The nanobody covers a largely helical surface of shikimate kinase from Pseudomonadota, where exposed hydrophobic side chains lie among charged ones. All structures and changes in binding described here come from computation, not measurement.

Target sequence: MKSKENLIFLGMMGSGKSSIGSLVAKKLQLNFIDIDNEIETELGLSIKKIFETKGENYFRKFEEKITLKKLKSKPVVISLGGGAFTNRNIRKEVIKNHLSFWLNWSDKILVNRIKNSKKRPLVSNASENEIIDLIKKRSNIYSKALYKIECDSLTKKEIVKKILNIYEAH

Starting nanobody: QVQLQESGGGLVEAGGSLRLSCLGSGLTYSYLLMGWFRQAPGKEREFVASIILSGDTTNYADSVKGRFTISRDNAKNTVYLQMSSLKPEDTAVYYCAGVALSFVEVWGQGTQVTVSS

Predicted structure:
Amino acid sequence: MKSKENLIFLGMMGSGKSSIGSLVAKKLQLNFIDIDNEIETELGLSIKKIFETKGENYFRKFEEKITLKKLKSKPVVISLGGGAFTNRNIRKEVIKNHLSFWLNWSDKILVNRIKNSKKRPLVSNASENEIIDLIKKRSNIYSKALYKIECDSLTKKEIVKKILNIYEAH
Amino acid sequence: QVQLQESGGGLVEAGGSLRLSCLGSGLTYSYLLMGWFRQAPGKEREFVASIILSGDTTNYADSVKGRFTISRDNAKNTVYLQMSSLKPEDTAVYYCAGVALSFVEVWGQGTQVTVSS
């Protein structure tokens, strides 16, 4: 990987990809792009409203289009939406041409963060085993990222420093 | 466009049975978790049951355990709620919900279930 390629953050909801990504971007004096925010801005609708009025299939096609477009904006820091890495075209481009970072947390921490959120009544009312199943299915795909950052014992500052050290070695 | 559509609601006598269906459209195999909620008049919406994509893990509210069964048929993109031994307290609008790939929750419009005494 070349040091002028983009930095791409992925992980479960509650992993801190946008928070960490924005801090990394600030330290590197690069623009920060949150793909979900870009979609909402471009369409003038919230993600929830897009699903309700246009459907998931429409959202996924638009997500692919805008993500691939933003990946050509070099150098930038990008936070991917939680489902984006399941898209084969996005995944291939990210793995081949960019620095990708999976912000990984233990199941216990993610379950706690998910159940404490009121934004998703179905997920927060799910059993622990149902939530662990969701995490496992995503972890398999996220594990294809170039770098896995084990976050459990690290502060936000330490996570940022670890990412910056990896970036500077390229 | 409606992504989840409930059907099968209606009027039923106490002790009776009813089967609700929720038809998904679009990329319904991306609904990694599906479930049912209900809302009685003047009450907050409450969880009823949930099921993962494989169908082998389910969860039920205590108030419906042993009486309600959630299942799904992934080939038909449909989740079911089989309700038995119905009580007047089960009277509510029943909502289907699903969790998409980005953990966005998608909700149906609801179907009325009325249990007469």
């Amino acid at each position: 990987m070349k040091s002028k390629e983009n930095l791409i953050f992925l992980g479960m909801m509650g992993s801190g990809k946008s928070s960490i990504g924005s801090l990394v971007a600030k330290k590197l004096q690069l623009n920060f792009i949150d793909i979900d925010n870009e979609i909402e801005t471009e369409l003038g609708l919230s993600i929830k409203k897009i699903f309700e009025t246009k459907g998931e299939n429409y959202f996924r096609k638009f997500e692919e289009k805008i993500t691939l477009k933003k990946l050509k904006s070099k150098p930038v820091v990008i936070s991917l939406g939680g489902g984006a890495f399941t898209n084969r075209n996005i995944r291939k481009e990210v793995i081949k041409n960019h620095l990708s970072f999976w912000l990984n947390w233990s199941d216990k921490i993610l379950v706690n963060r998910i159940k404490n959120s009121k934004k998703r009544p179905l997920v927060s009312n799910a059993s622990e085993n149902e939530i662990i199943d969701l995490i496992k299915k995503r972890s398999n795909i996220y594990s294809k990222a170039l770098y896995k950052i084990e976050c459990d014992s690290l502060t936000k500052k330490e996570i940022v420093k670890k990412i910056l050290n990896i970036y500077e070695a390229h | 466009q409606v992504q989840l559509q409930e059907s099968g609601g209606g009027l039923v006598e106490a002790g009776g049975s009813l089967r609700l269906s929720c038809l998904g459209s679009g990329l319904t195999y991306s609904y990694l978790l599906m479930g049912w909620f209900r809302q009685a008049p003047g009450k907050e919406r409450e969880f009823v049951a949930s099921i993962i994509l494989s169908g082998d893990t389910t969860n039920y509210a205590d108030s419906v355990k042993g009486r309600f069964t959630i299942s799904r048929d992934n080939a038909k993109n449909t989740v079911y709620l089989q309700m038995s031994s119905l009580k007047p307290e089960d009277t509510a609008v029943y909502y289907c919900a699903g969790v998409a790939l980005s953990f966005v929750e998608v909700w149906g419009q609801g179907t009325q279930v009325t249990v007469s005494s």

Numbering runs sequentially along each chain. Every mutant is built on, and compared with, the best nanobody so far, the incumbent.

Phe103Asp, in CDR3, raises predicted affinity and becomes the incumbent. The phenyl ring lies against target Met12, Met13, Leu134 and Arg138. Aspartate gives up some of that contact but forms a salt bridge with Arg138 and a hydrogen bond to the Met13 backbone, keeping its own backbone bond to target Arg120. This site appears to value a carboxylate over hydrophobic bulk.

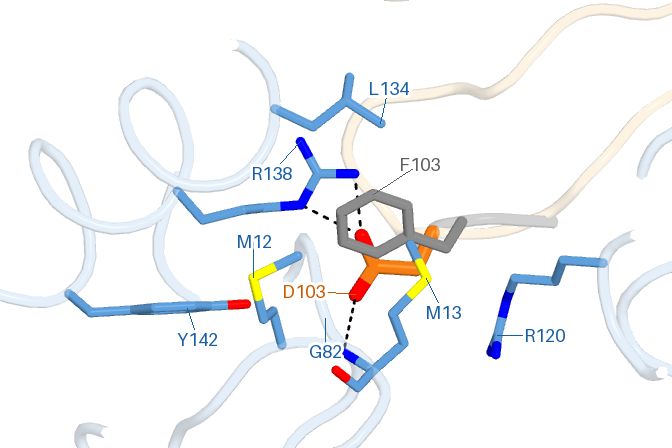
Phe103Asp, with the old side chain gray, the new one orange, and target residues including Met13, Arg120 and Arg138 blue. The close-ups each come from a single predicted structure, whose polar contacts are dashed; only those that persist from model to model count as bonds in the text.

Thr57Tyr in CDR2 and Leu101Glu in CDR3 together outperform the incumbent in silico, and both are kept. Position 57 shifts its contact from target Glu130 to Asn129. Position 101 retains its backbone bond to target Arg138, now hydrogen-bonds to target Thr86 and reaches target Arg60, a plausible partner for an acid. Neither mutation can be credited alone.

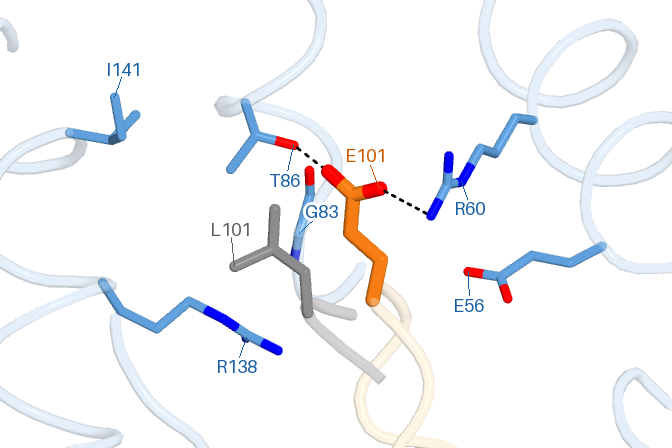
Leu101Glu among target Arg60, Thr86 and Arg138.

With Ser50Gly and Ile51Val, both in CDR2, predicted affinity falls. Binder Ser50 and the backbone of Ile51 each hydrogen-bond to target Glu130, whereas their replacements only graze it. Removing the hydroxyl and loosening the strand may leave that carboxylate poorly partnered.

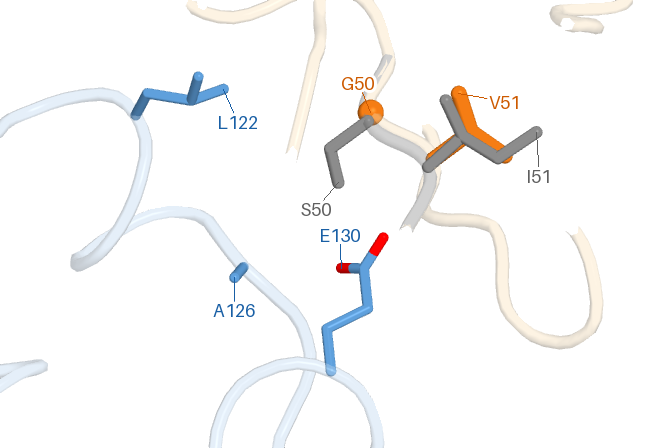
Ser50Gly and Ile51Val beside target Leu122, Ala126 and Glu130.

The CDR3 mutant Ser102Tyr underperforms in silico. Serine rests against target Phe59, and tyrosine extends this to target Phe51 and Gly83. The added contacts do not explain the loss, though a large ring may be hard to accommodate here.

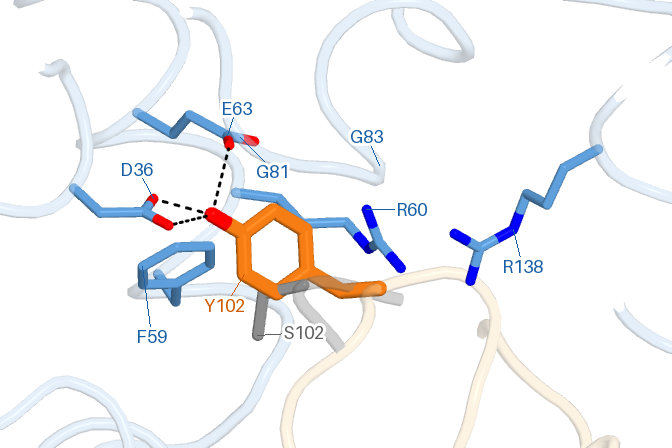
Ser102Tyr with target Phe59, Arg60, Glu63 and Gly83.

Leu32Glu, in CDR1, leaves predicted affinity about level and is not kept. Leucine touches target Leu134 and Lys137; glutamate retains Leu134 and forms a salt bridge with target Arg138. The new ion pair may only repay the cost of taking a charge out of water.

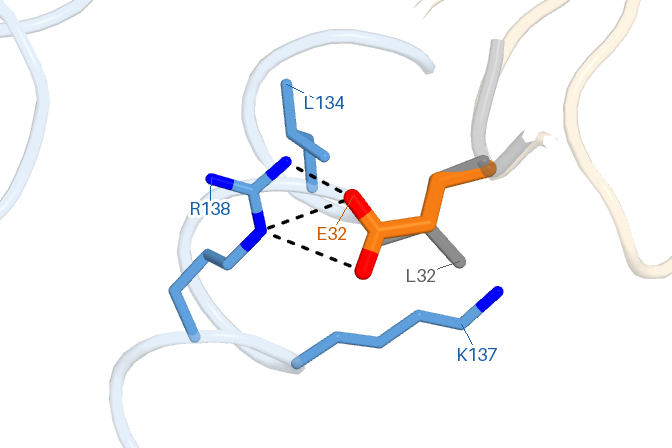
Leu32Glu near target Leu134, Lys137 and Arg138.

Predicted affinity falls sharply with Leu33Arg, also in CDR1. Leucine nestles among target Leu122, Val123, Ala126 and Glu130, while the arginine mutant cannot be placed reliably on the target. A long, charged side chain probably suits this mostly nonpolar patch badly, despite the glutamate nearby.

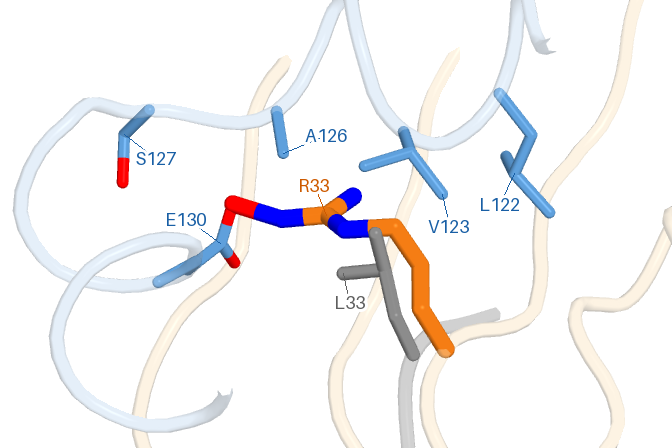
Leu33Arg with target Leu122, Val123, Ala126 and Glu130.

Asn59Pro, in CDR2, underperforms by a wide margin in silico. Asparagine hydrogen-bonds to the backbone of target Asn125 and touches Ser127. Proline contacts target Ser127 and Glu130 but cannot donate that bond, and its ring may also distort the binder's strand.

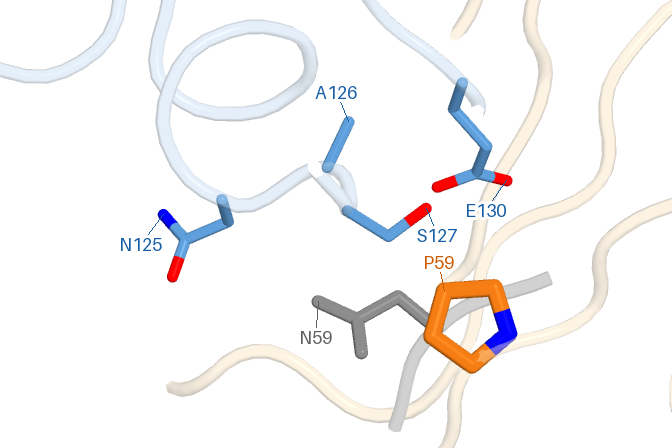
Asn59Pro alongside target Asn125, Ser127 and Glu130.

Glu101Tyr makes little difference to predicted affinity, so glutamate stays. Tyrosine loses the contact with target Arg60 and the hydrogen bond to Thr86, but leans against target Thr86 and Arg138 and preserves the backbone bond to the latter. A negative charge therefore seems optional at this CDR3 position.

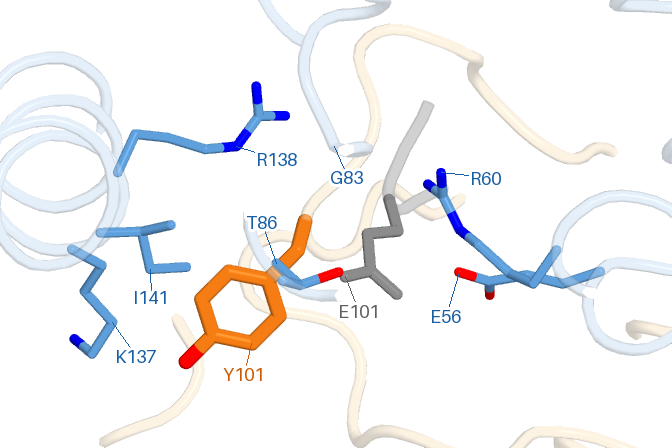
Glu101Tyr among target Arg60, Thr86 and Arg138.

In CDR1, Tyr31Trp lowers predicted affinity. Tyrosine only brushes target Glu56, and tryptophan finds no lasting partner, while binder Leu27 moves from target Asn57 to Glu56. Such marginal contacts leave the cause unclear.

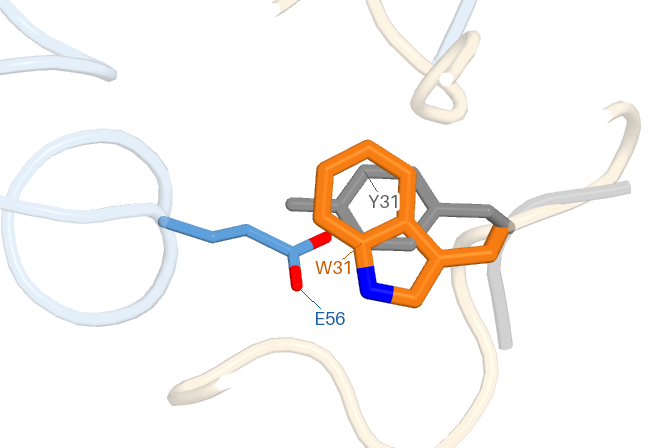
Tyr31Trp with target Glu56.

Combining Leu33Asn in CDR1 with Gly98Tyr in CDR3 brings a steep fall in predicted affinity. In the incumbent, Leu33 covers the patch around target Leu122 and Val123, which Gly98 scarcely reaches; the mutant has no dependable binding orientation. Polarity at 33, crowding at 98, or both could be responsible.

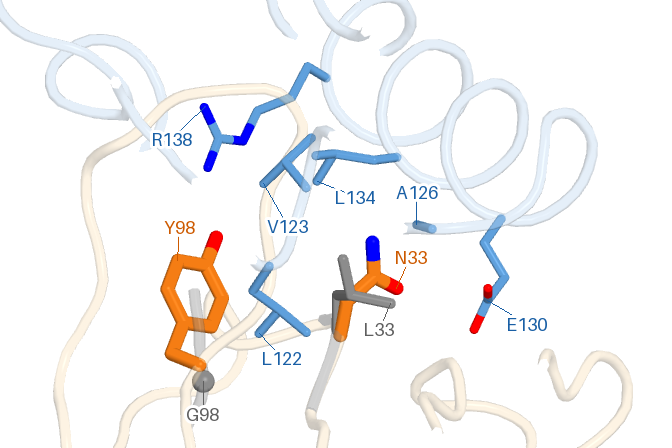
Leu33Asn and Gly98Tyr laid onto the incumbent's pose, with target Leu122, Val123 and Glu130.

Ser50Asn underperforms the incumbent in silico. The longer side chain hydrogen-bonds to the backbone of target Asn125 instead of to Glu130, and binder Ile51 also loses its backbone bond to Glu130. Both mutants at position 50 thus give up the same bonds, which suggests that holding this target glutamate matters.

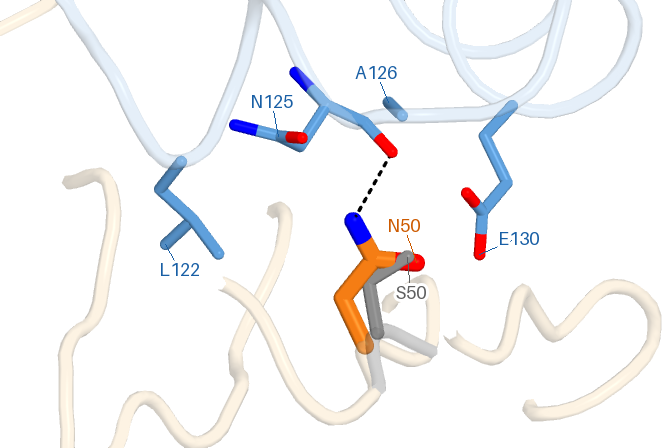
Ser50Asn beside target Asn125 and Glu130.

Predicted affinity also falls with Asn59Asp. Aspartate still touches target Ser127, but loses the bond to the Asn125 backbone and brings a negative charge close to target Glu130. Like proline, it lacks a hydrogen-bond donor, and charge repulsion probably adds to the cost.

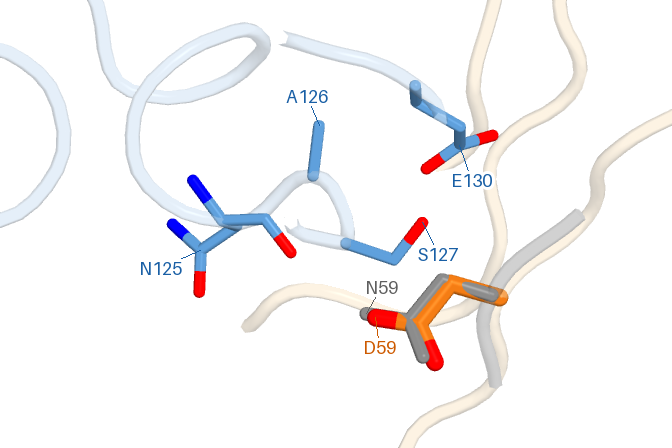
Asn59Asp near target Asn125, Ser127 and Glu130.

The double mutant Tyr57Ser and Ser102Asn underperforms in silico. Position 57 trades target Asn129 for Glu130, while position 102 stays against target Phe59. These contacts do not reveal which mutation is responsible, although both mutants that enlarge binder Ser102 fare worse.

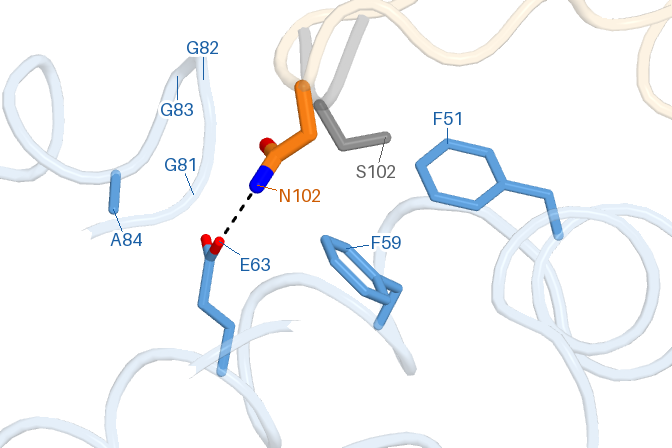
Ser102Asn with target Phe51, Phe59 and Gly83.

Predicted affinity rises with Val99Leu, in CDR3, giving a new incumbent. Valine contacts target Leu122 and Val123; leucine keeps Val123 and reaches Leu134 in place of Leu122. Its extra carbon plausibly fills this hydrophobic space better. The gain comes despite the loss of a backbone hydrogen bond between binder Gln1 and target Thr53.

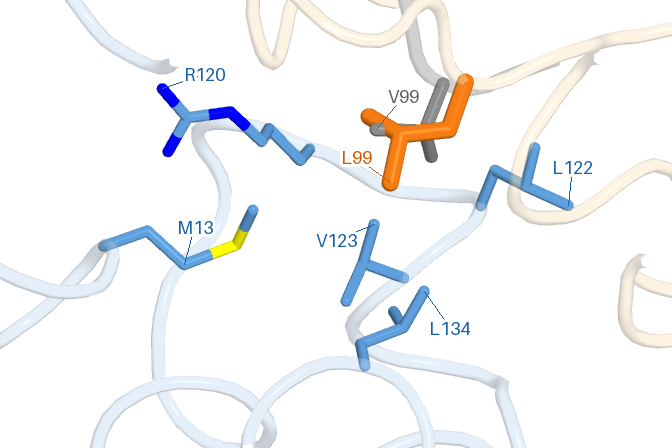
Val99Leu among target Leu122, Val123 and Leu134.

Tyr57Ile roughly matches the incumbent in silico and is not adopted. Isoleucine preserves tyrosine's contact with target Asn129 and adds Glu130, so an aromatic ring appears unnecessary here.

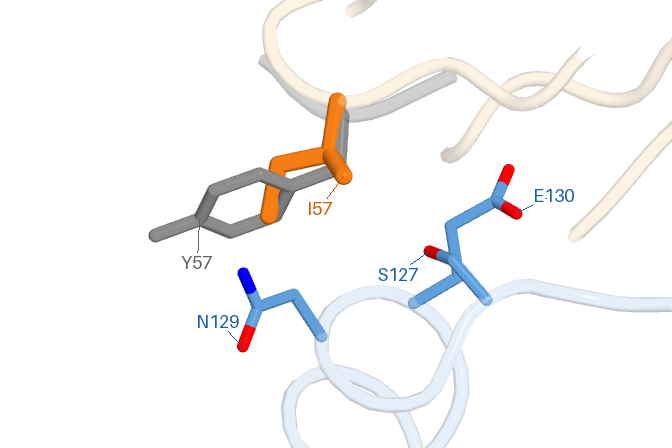
Tyr57Ile beside target Ser127, Asn129 and Glu130.

With Tyr57Gly, predicted affinity again holds about steady, and tyrosine stays. Glycine gives up target Asn129 and hardly reaches Glu130. New contacts elsewhere, including a hydrogen bond from binder Tyr31 to target Glu56, may compensate, or the side chain at 57 may simply contribute little.

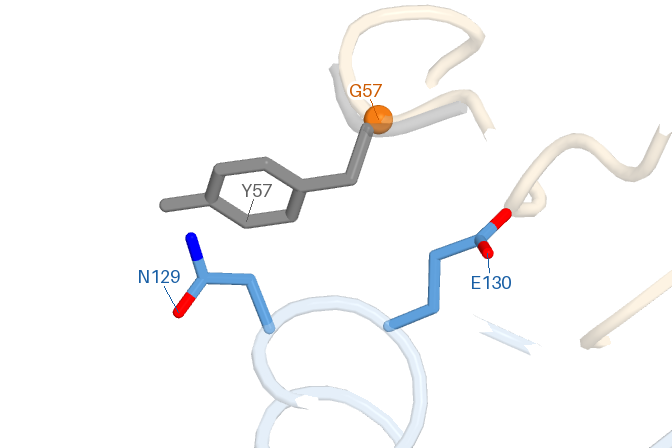
Tyr57Gly with target Asn129 and Glu130.

The best design carries Thr57Tyr, Val99Leu, Leu101Glu and Phe103Asp. It far outperforms the starting nanobody in silico, and its interface is modelled with confidence.

Final sequence: QVQLQESGGGLVEAGGSLRLSCLGSGLTYSYLLMGWFRQAPGKEREFVASIILSGDYTNYADSVKGRFTISRDNAKNTVYLQMSSLKPEDTAVYYCAGLAESDVEVWGQGTQVTVSS

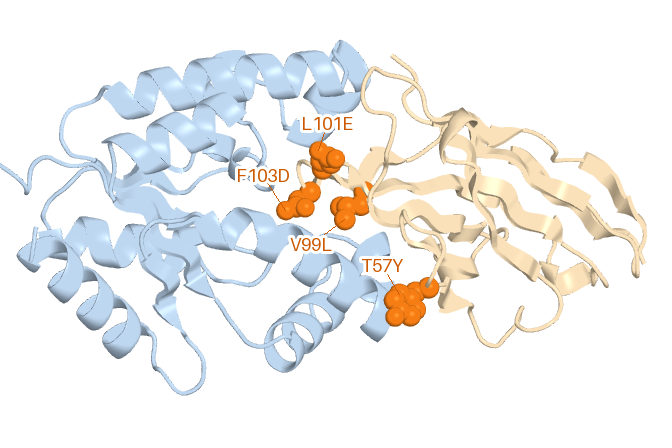
The final complex, with the target pale blue, the binder pale orange and side chains that differ from the start as orange spheres.

The predictions favor a binder that covers target Leu122, Val123 and Leu134 with aliphatic side chains, here leucines at 33 and 99, and meets target Arg138 with aspartate at 103. Binder Glu101 forms a salt bridge with target Arg60 in the final model, though tyrosine serves about as well. In CDR2, they favor serine at 50 to hold target Glu130 and asparagine at 59 to bond with the target Asn125 backbone.

Other contacts persist from start to finish, untested by mutation. Binder Phe37 and Trp107 lie against target Pro121, binder Val104 and Val106 cover target Phe51, and binder Glu105 hydrogen-bonds to the backbone of target Leu122 and Val123.

Binder position 57 tolerates isoleucine or glycine, and 32 tolerates glutamate, without predicted gain. The predictions argue most strongly against arginine at 33, proline at 59, and asparagine at 33 combined with tyrosine at 98. They also disfavor aspartate at 59, tryptophan at 31, replacing Ser50 and adding bulk at 102.